Biochemist: A tyrosine stands out among the glutamates and lysines on one helix of this bacterial DUF2508 domain-containing protein. The target sequence is MERLEAFEKMLNDIRQQAEYEKKEMAKLAAAGKDKTATYRQYQANRVIYTKLLNKYREYGLLDE

The starting antibody Fv is VH: EVQLQQSGVELVRAGSSVKMSCKASGYTFRSVYINWVKQRPGQGLEWIGYNNLVTGYAAYNEKFKGKTTLTVDKSSSTAYMQLRSLTSEDSAVYFCARRDLGFTTWQFSYWGQGTTLTVSS VL: DIQMTQIPSSLSASLGDRVSISCRASQDIRYYLNWYQQKPDGTIKLLIYFADDLNSGVPSRFSGSGSGTDYSLTISNLEQEDIATYFCQQSLSYPYTFGGGTKLEIK

Predicted complex (target, then binder):
């Protein structure tokens, strides 16, 4: 794997995991399972993803 | 807007090689991954691989590694696909398509018009 | 490789109808499923990405749904311009793979 592709894959994996967990949270909420340990772990993970993505944004690495 | 302009129709003999092009234009300098897709007549789509237009890096579907070579001309933002040892099974329309750096789901947002290859015996 | 099974292979419907196209993956693809439209002139465009996200400029009568291994594309209020072949594609892992296509005709 090329170095640039590896860095882009790392960023992409963070974004994809955040989007995946967002969809899973919506499913859990629709099933009335928004007070479960799994749901709360996803909520905590969203804070981590937000901080990481903000760091990428500071360096102009998000194409927004 | 992104435009991908592909080279024209190719009619070639079995056993020979062919090289086709995909030129990126517009605001595509951030759209560095040019993917190639094969469509045989009346058939579905097969992913071949991609080039990075900036670095020239190529990645391949294992099925096509022995058949294809993907290269770039960085100065003209043009990707090339060479097919070798042509057979009738290589007769198809070949598309290029790009993935933007800003997308995280790795979809093909923009497609070229396709290059039709006909291999004669 | 992840195999994508798309049904039906062809479909005939009337203007104004609601139609659905099914796409099944050989393993969980975690919403990494895209839908493409190929017009009769051969041009291809992206309709839906990440299972249910509508691409910019695509009419809202197109929608996607599904999870795990089972996904679908729904076209409501069918219009003449919807005559095309539709393909699903998984983008979870290399090699990217496509469904066999669904040719839609308006009778």
């Amino acid at each position: 794997m090329e170095r640039l592709e590896a860095f882009e894959k790392m960023l992409n994996d963070i974004r994809q995991q955040a989007e995946y967990e967002k969809k899973e949270m919506a499913k859990l909420a629709a099933a009335g399972k928004d007070k479960t340990a799994t749901y709360r772990q996803y909520q905590a993970n969203r804070v981590i993803y937000t901080k990481l993505l903000n760091k990428y944004r500071e360096y102009g690495l998000l194409d927004e | 807007e992104v435009q991908l302009q592909q080279s024209g129709v190719e009619l070639v003999r079995a056993g020979s090689s062919v090289k086709m092009s995909c030129k990126a234009s517009g605001y595509t300098f951030r759209s560095v991954y040019i993917n190639w897709v094969k469509q045989r007549p009346g058939q579905g789509l097969e992913w071949i691989g991609y080039n990075n237009l900036v670095t020239g890096y190529a990645a391949y579907n294992e099925k096509f590694k022995g058949k294809t070579t993907l290269t770039v001309d960085k100065s003209s933002s043009t990707a090339y696909m060479q097919l070798r040892s042509l057979t009738s099974e290589d007769s198809a329309v070949y598309f290029c398509a790009r993935r933007d750096l800003g997308f995280t789901t790795w979809q093909f947002s923009y497609w070229g018009q396709g290059t039709t290859l006909t291999v004669s015996s | 490789d992840i195999q994508m099974t798309q049904i039906p292979s062809s479909l005939s419907a009337s203007l104004g109808d609601r139609v659905s196209i099914s796409c099944r993956a050989s393993q969980d693809i975690r919403y990494y499923l895209n839908w493409y439209q190929q017009k009769p002139d051969g041009t291809i465009k992206l309709l839906i990405y990440f299972a249910d996200d509508l691409n910019s400029g695509v009419p809202s009568r197109f929608s996607g749904s599904g999870s795990g291994t089972d996904y679908s594309l729904t076209i409501s209020n069918l219009e003449q311009e919807d005559i095309a072949t539709y393909f699903c594609q998984q983008s979870l892992s290399y090699p990217y793979t496509f469904g066999g296509g669904t040719k839609l005709e308006i009778k």

What holds them together?

Structural biologist: The structures here are modeled, so every effect on binding is a prediction. I number each chain sequentially, using H: and L: for the antibody and no prefix for the target. That tyrosine, Tyr20, meets the light chain, as do Gln16 and Lys23. The heavy chain faces Glu2, Glu5, Glu8 and Asp63.

Biochemist: Does swapping H: threonine 55 to lysine, L: tyrosine 31 to valine and L: tyrosine 32 to threonine weaken or strengthen binding?

Structural biologist: Weakens, in the prediction. H:Thr55 hydrogen-bonds to Glu2, L:Tyr31 lies against Tyr20, Lys23 and Glu24, and L:Tyr32 bonds to Gln16. The shorter light-chain residues may lack the reach, but the mutant has no reliable placement to inspect.

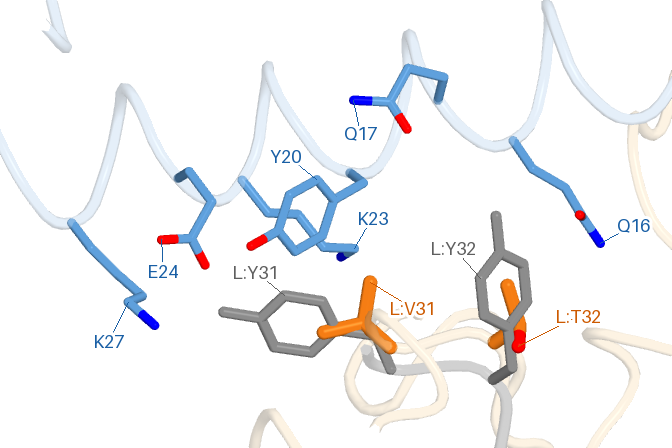
L: tyrosine 31 to valine and L: tyrosine 32 to threonine near Gln16, Tyr20 and Glu24, with old side chains gray, new ones orange and target residues blue. Throughout, dashed lines are the polar contacts of just the one model drawn; some don't hold up in repeat predictions, and the text doesn't count them.

Biochemist: How would you classify L: tyrosine 31 to isoleucine, L: phenylalanine 50 to tryptophan and L: aspartate 52 to serine?

Structural biologist: Predicted binding is decreased. The original residues all touch Lys23, L:Asp52 through a salt bridge that serine cannot make. The new pose is uncertain, so I can't apportion blame.

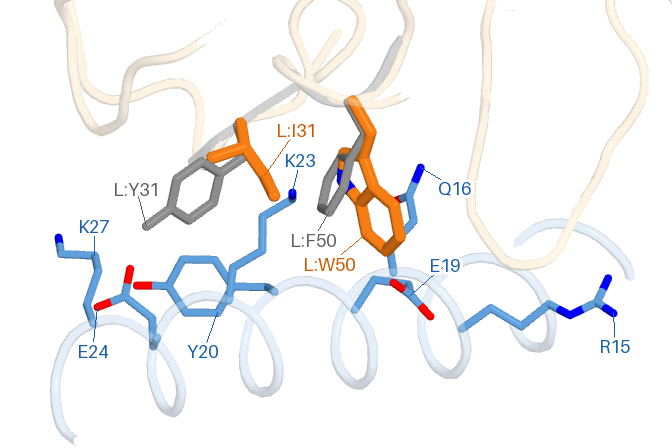
L: phenylalanine 50 to tryptophan and L: tyrosine 31 to isoleucine, overlaid on the earlier pose near Glu19, Tyr20 and Lys23.

Biochemist: Does H: asparagine 52 to glutamine with L: tyrosine 31 to glycine strengthen binding?

Structural biologist: No, it is predicted to get weaker. H:Asn52 only grazes Glu2, whereas glycine removes a whole ring and its hydrogen bond to Glu24. I suspect that loss, though again the model cannot settle on an arrangement.

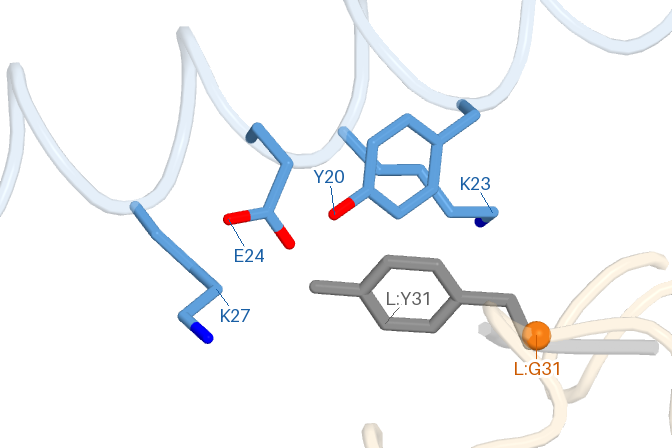
L: tyrosine 31 to glycine, overlaid on the earlier pose near Tyr20, Lys23 and Glu24.

Biochemist: What comes of H: threonine 104 to aspartate?

Structural biologist: Improvement, and a large predicted one. Threonine's backbone bonds to Gln16, while aspartate forms a salt bridge with Arg15. L:Ser91 gains a backbone bond to Gln16. Those gains seem to outweigh the nearby negative charge of Glu19 and the loss of H:Tyr33's bond to Glu8. This becomes the best design so far.

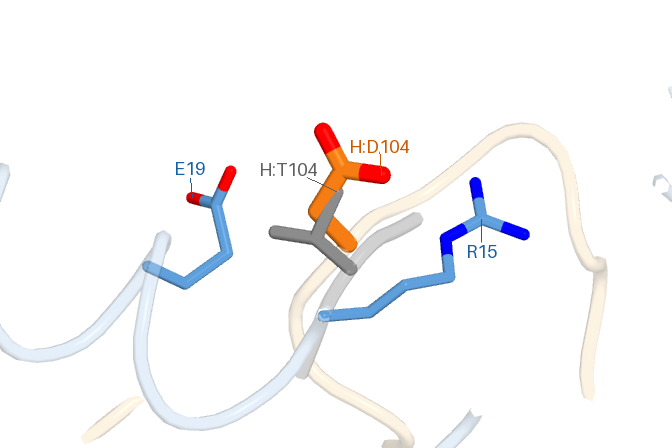
H: threonine 104 to aspartate beside Arg15 and Glu19, with the old binder laid onto the new pose.

Biochemist: Are H: tyrosine 57 to serine, H: phenylalanine 103 to serine and L: tyrosine 32 to asparagine tolerated without loss of affinity?

Structural biologist: Yes, and predicted affinity even improves. H:Ser57 trades a contact with Leu4 for a hydrogen bond to Glu5. H:Ser103 bonds to Asp63, where phenylalanine had no lasting partner, and L:Asn32 still engages Gln16. The antibody shifts, bringing H:Phe29 and H:Arg30 against Leu61. Small hydroxyl groups plausibly suit these acids, but the swaps share the credit. All three carry forward in the best design so far.

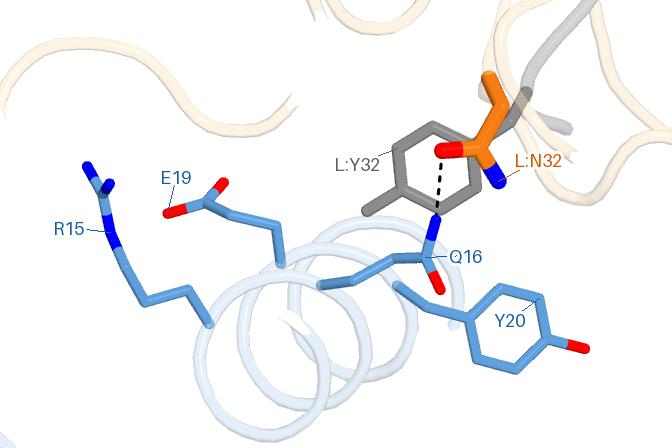
L: tyrosine 32 to asparagine near Arg15, Gln16, Glu19 and Tyr20.

Biochemist: Is it bad news to swap H: tyrosine 50 to phenylalanine, H: arginine 99 to glutamine and L: aspartate 53 to phenylalanine?

Structural biologist: Yes, very bad news in the prediction. The heavy-chain positions lose only marginal contacts. L:Phe53 rests against Glu19 and Lys23, removing a like-charge pairing with the former but also a salt bridge with the latter. H:Arg30 loses its bonds to the backbone of Gly60 and Leu62, which may add to the cost.

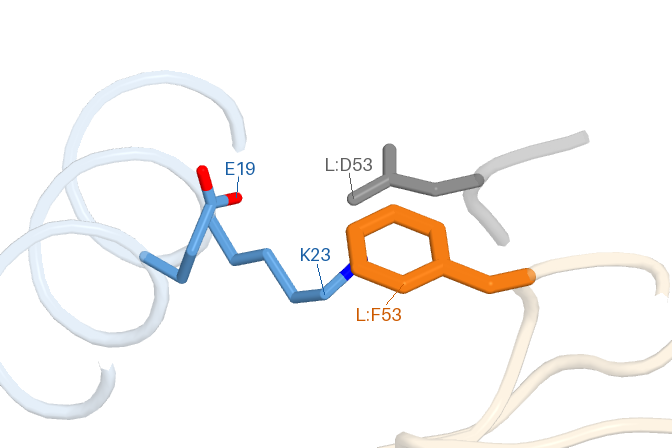
L: aspartate 53 to phenylalanine beside Glu19 and Lys23.

Biochemist: Does H: serine 57 to aspartate weaken or strengthen binding?

Structural biologist: It sharply weakens predicted binding. A hydroxyl bonded to Glu5 gives way to a negative charge beside it, so repulsion is the likely cause. H:Arg30 also slips off Leu61.

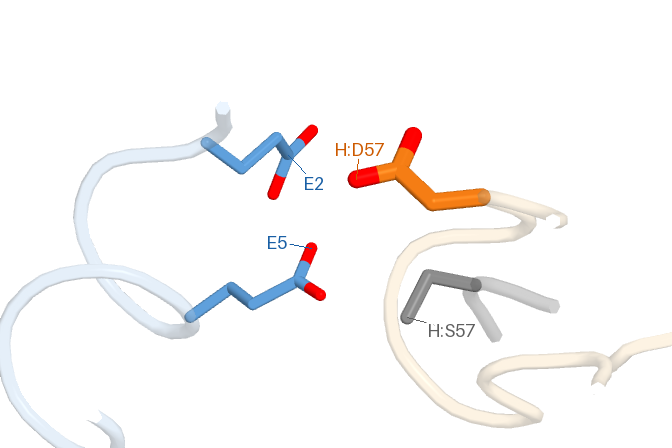
H: serine 57 to aspartate near Glu2 and Glu5.

Biochemist: Classify H: glycine 102 to arginine, H: serine 103 to tyrosine and L: arginine 30 to tyrosine.

Structural biologist: Greatly decreased binding, as computed. H:Gly102 sits close to Arg15 and the loop around Leu62, H:Ser103 bonds to Asp63, and L:Arg30 bonds to Gln17. Bulky residues might crowd the heavy-chain loop, but without a trustworthy pose that is conjecture.

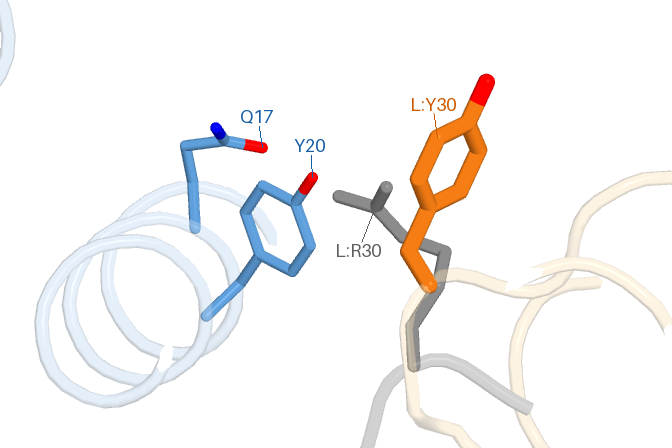
L: arginine 30 to tyrosine near Gln17 and Tyr20.

Biochemist: Does H: tyrosine 33 to aspartate with H: serine 57 to threonine strengthen binding?

Structural biologist: No, it is expected to get much weaker. The hydrogen bonds to Glu8 and Glu5 disappear, and neither replacement finds a stable partner. Aspartate is short and probably unwelcome near these acids. The antibody moves, gaining bonds to Arg15 but losing contacts with Leu61.

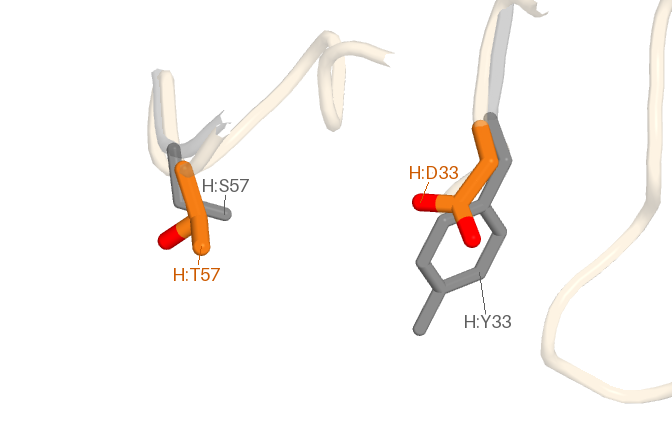
H: serine 57 to threonine and H: tyrosine 33 to aspartate, with the old binder laid onto the new pose and no target residue close enough to draw.

Biochemist: A verdict on H: asparagine 52 to arginine, H: leucine 101 to valine and H: glycine 102 to tyrosine?

Structural biologist: Decline, predicted to be steep. H:Arg52 does form a salt bridge with Glu8, which asparagine only brushed. But position 101 leaves Glu8 and Leu11 for Asp63, H:Tyr102 finds no steady partner, and the shifted pose pulls H:Phe29 and H:Arg30 off Leu61. The new bridge apparently cannot compensate.

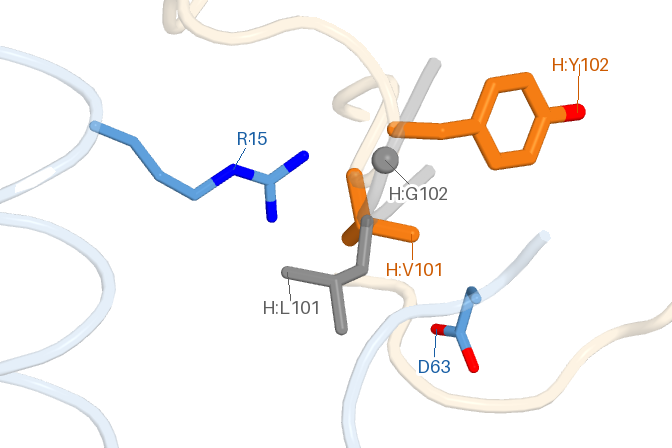
H: leucine 101 to valine and H: glycine 102 to tyrosine near Arg15 and Asp63, with the old binder laid onto the new pose.

Biochemist: Is H: leucine 101 to valine tolerated alone?

Structural biologist: No, much of the predicted affinity is lost. Leucine lies against Glu8 and Leu11, whereas valine ends up by Glu64 as the antibody shifts and the same Leu61 contacts go. In this background, the longer side chain seems to steady the pose.

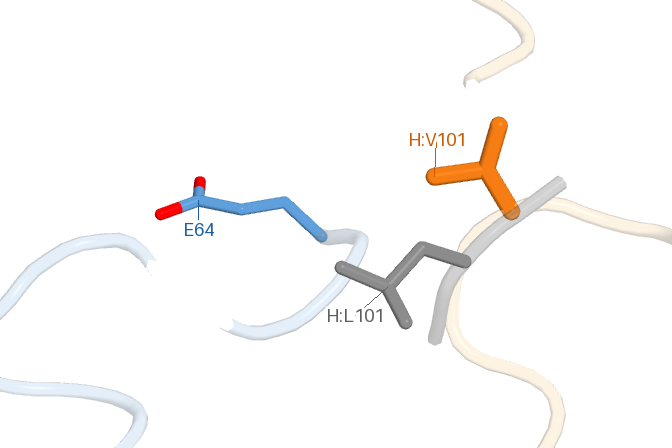
H: leucine 101 to valine near Glu64, with the old binder laid onto the new pose.

Biochemist: Is H: arginine 30 to lysine bad news?

Structural biologist: Yes, predicted binding falls. Lysine keeps the salt bridge with Asp63 but loses the backbone bonds to Gly60 and Leu62 and the contact with Leu61. Arginine's flat guanidinium can donate hydrogen bonds across a wider span, so charge alone is probably insufficient.

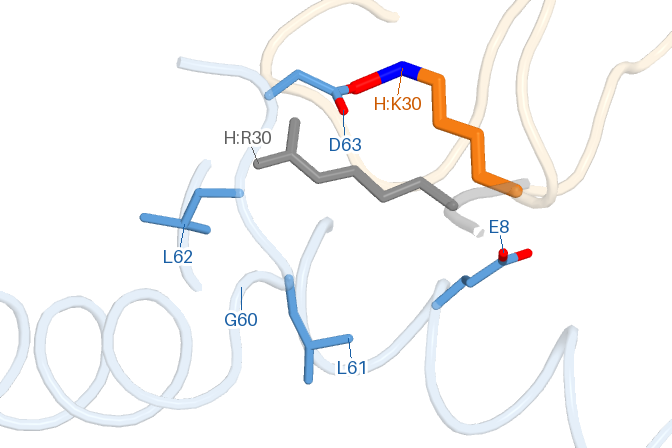
H: arginine 30 to lysine near Gly60, Leu61, Leu62 and Asp63.

Biochemist: Does H: asparagine 52 to histidine with H: leucine 101 to valine weaken or strengthen binding?

Structural biologist: Strengthens, in the prediction. Histidine rests against Glu5 and hydrogen-bonds to Glu8, while valine stays beside Glu8. H:Val54 and H:Thr55 gain contacts with Leu4 and Glu2, although H:Ser103 exchanges its bond to Asp63 for a backbone bond to Arg15. Since valine alone does badly, histidine appears to make the difference, though it has no mutant of its own. Both swaps join the best design so far.

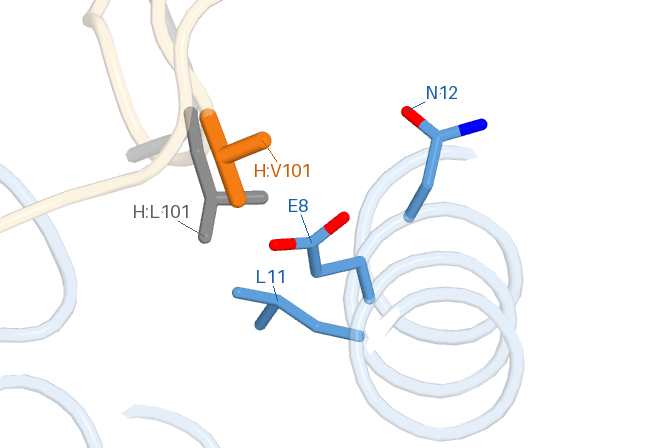
H: leucine 101 to valine near Glu8, Leu11 and Asn12.

Biochemist: Classify H: glycine 102 to alanine with L: tyrosine 31 to threonine.

Structural biologist: Predicted binding is greatly decreased. Glycine's backbone bond to the backbone of Asp63 goes, perhaps because even a methyl group disturbs the loop. L:Thr31 still touches Tyr20 and Lys23 but loses Glu24. Either could be responsible.

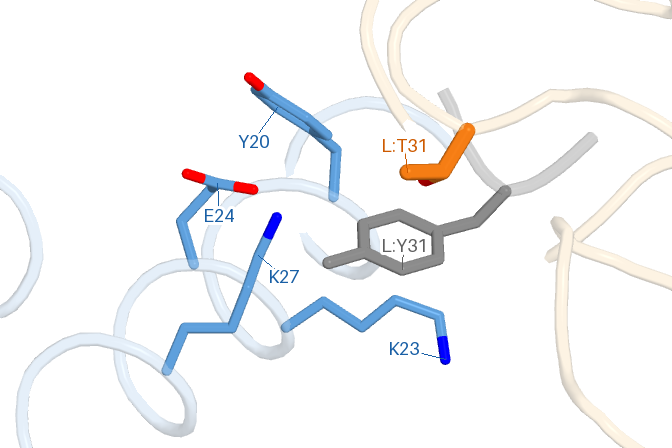
L: tyrosine 31 to threonine near Tyr20, Lys23 and Glu24.

Biochemist: Do H: serine 31 to methionine, H: histidine 52 to phenylalanine and H: serine 57 to isoleucine strengthen binding?

Structural biologist: No, modeled binding gets far weaker. Hydrogen bonds to Glu8 and Glu5 give way to nonpolar contacts with Leu4 and Glu2. The acids probably need the donors that these greasy side chains lack.

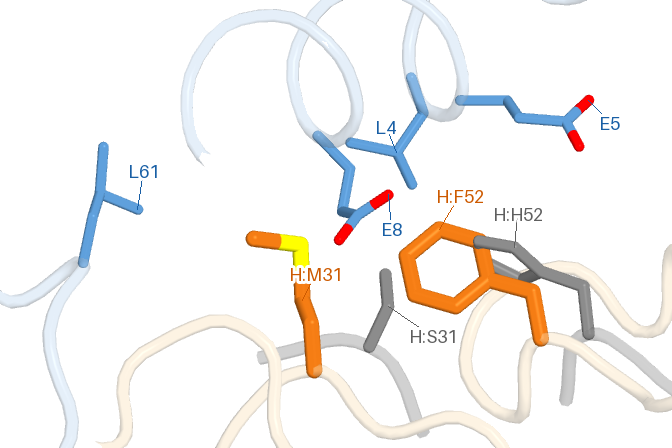
H: histidine 52 to phenylalanine and H: serine 31 to methionine near Leu4, Glu5 and Glu8.

Biochemist: And a verdict on H: tyrosine 33 to asparagine, L: aspartate 52 to glutamate and L: aspartate 53 to tryptophan?

Structural biologist: Decline, a large one by prediction. H:Asn33 hardly reaches Glu8, where tyrosine made a hydrogen bond. L:Glu52 preserves its salt bridge with Lys23, but L:Trp53 gives up that partner and leans on Glu19. The broken polar contacts are the likelier culprits.

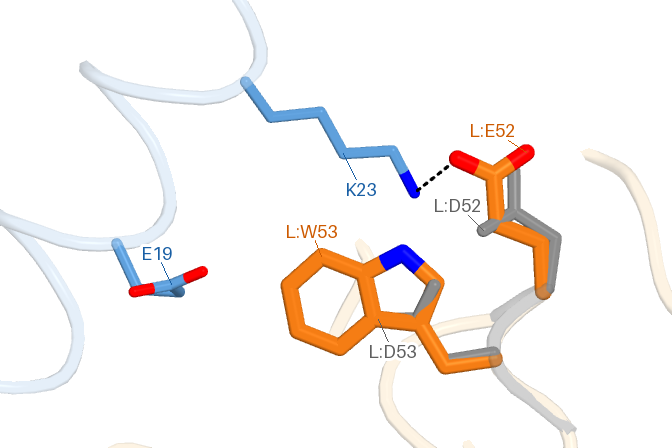
L: aspartate 53 to tryptophan and L: aspartate 52 to glutamate near Glu19 and Lys23, with the old binder laid onto the new pose.

Biochemist: Is H: tryptophan 106 to glutamine with L: aspartate 52 to tyrosine tolerated?

Structural biologist: No, predicted affinity drops sharply. Tryptophan's broad ring covers Arg15 and Gln16, while glutamine makes no persistent contact. L:Tyr52 touches Lys23 but cannot pair with its charge. Both losses may matter.

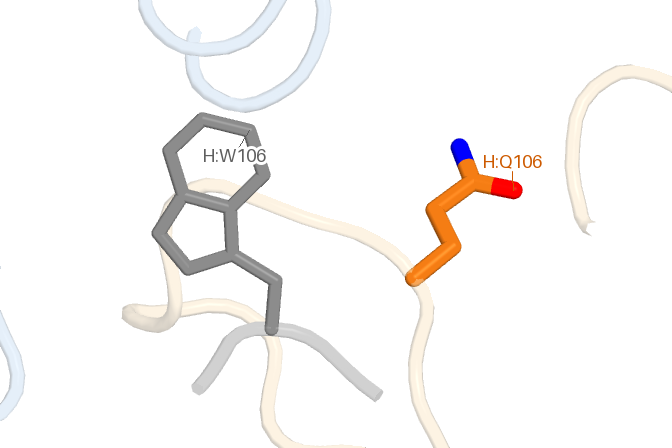
H: tryptophan 106 to glutamine, with the old binder laid onto the new pose and no target residue close enough to draw.

Biochemist: Which design comes out best overall?

Structural biologist: The one combining H:His52, H:Ser57, H:Val101, H:Ser103, H:Asp104 and L:Asn32. It has a confidently modeled interface and is predicted to bind far better than the start. Its sequence is VH: EVQLQQSGVELVRAGSSVKMSCKASGYTFRSVYINWVKQRPGQGLEWIGYNHLVTGSAAYNEKFKGKTTLTVDKSSSTAYMQLRSLTSEDSAVYFCARRDVGSDTWQFSYWGQGTTLTVSS VL: DIQMTQIPSSLSASLGDRVSISCRASQDIRYNLNWYQQKPDGTIKLLIYFADDLNSGVPSRFSGSGSGTDYSLTISNLEQEDIATYFCQQSLSYPYTFGGGTKLEIK

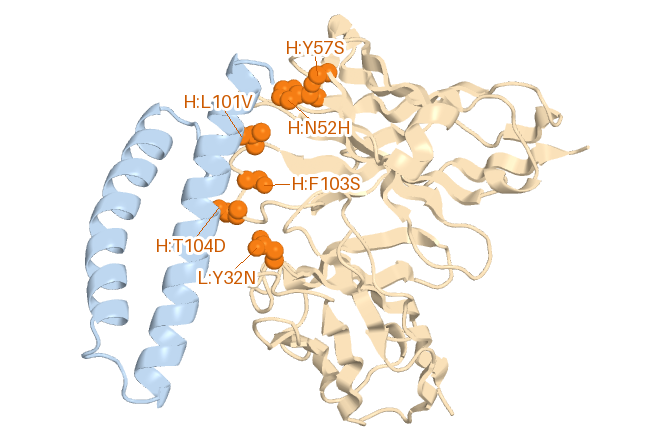
The final complex, with the target pale blue, the binder pale orange and side chains that differ from the start as orange spheres.

Biochemist: So what does this target want from a binder?

Structural biologist: The predictions favor uncharged hydrogen-bond donors at Glu5 and Glu8: H:Ser31, H:Tyr33, H:His52, H:Thr55 and H:Ser57. Mutants bringing acidic or greasy replacements there fare poorly. The loop from Leu61 to Asp63 suits H:Phe29 and H:Arg30, with a compact H:Gly102 alongside.

H:Asp104 gives a large predicted gain, although its bridge to Arg15 is absent from the final model and returns in several poorer mutants, so that contact cannot be the whole explanation.

Along the helix, the models favor rings at H:Trp106, L:Tyr31 and L:Phe50, polar partners for Gln16 and Gln17 at L:Asn32 and L:Arg30, and acids at L:Asp52 and L:Asp53 for Lys23. That evidence comes from combined swaps and is less certain. The clearest things to avoid are aspartate at H:57, lysine at H:30, and valine at H:101 without histidine at H:52.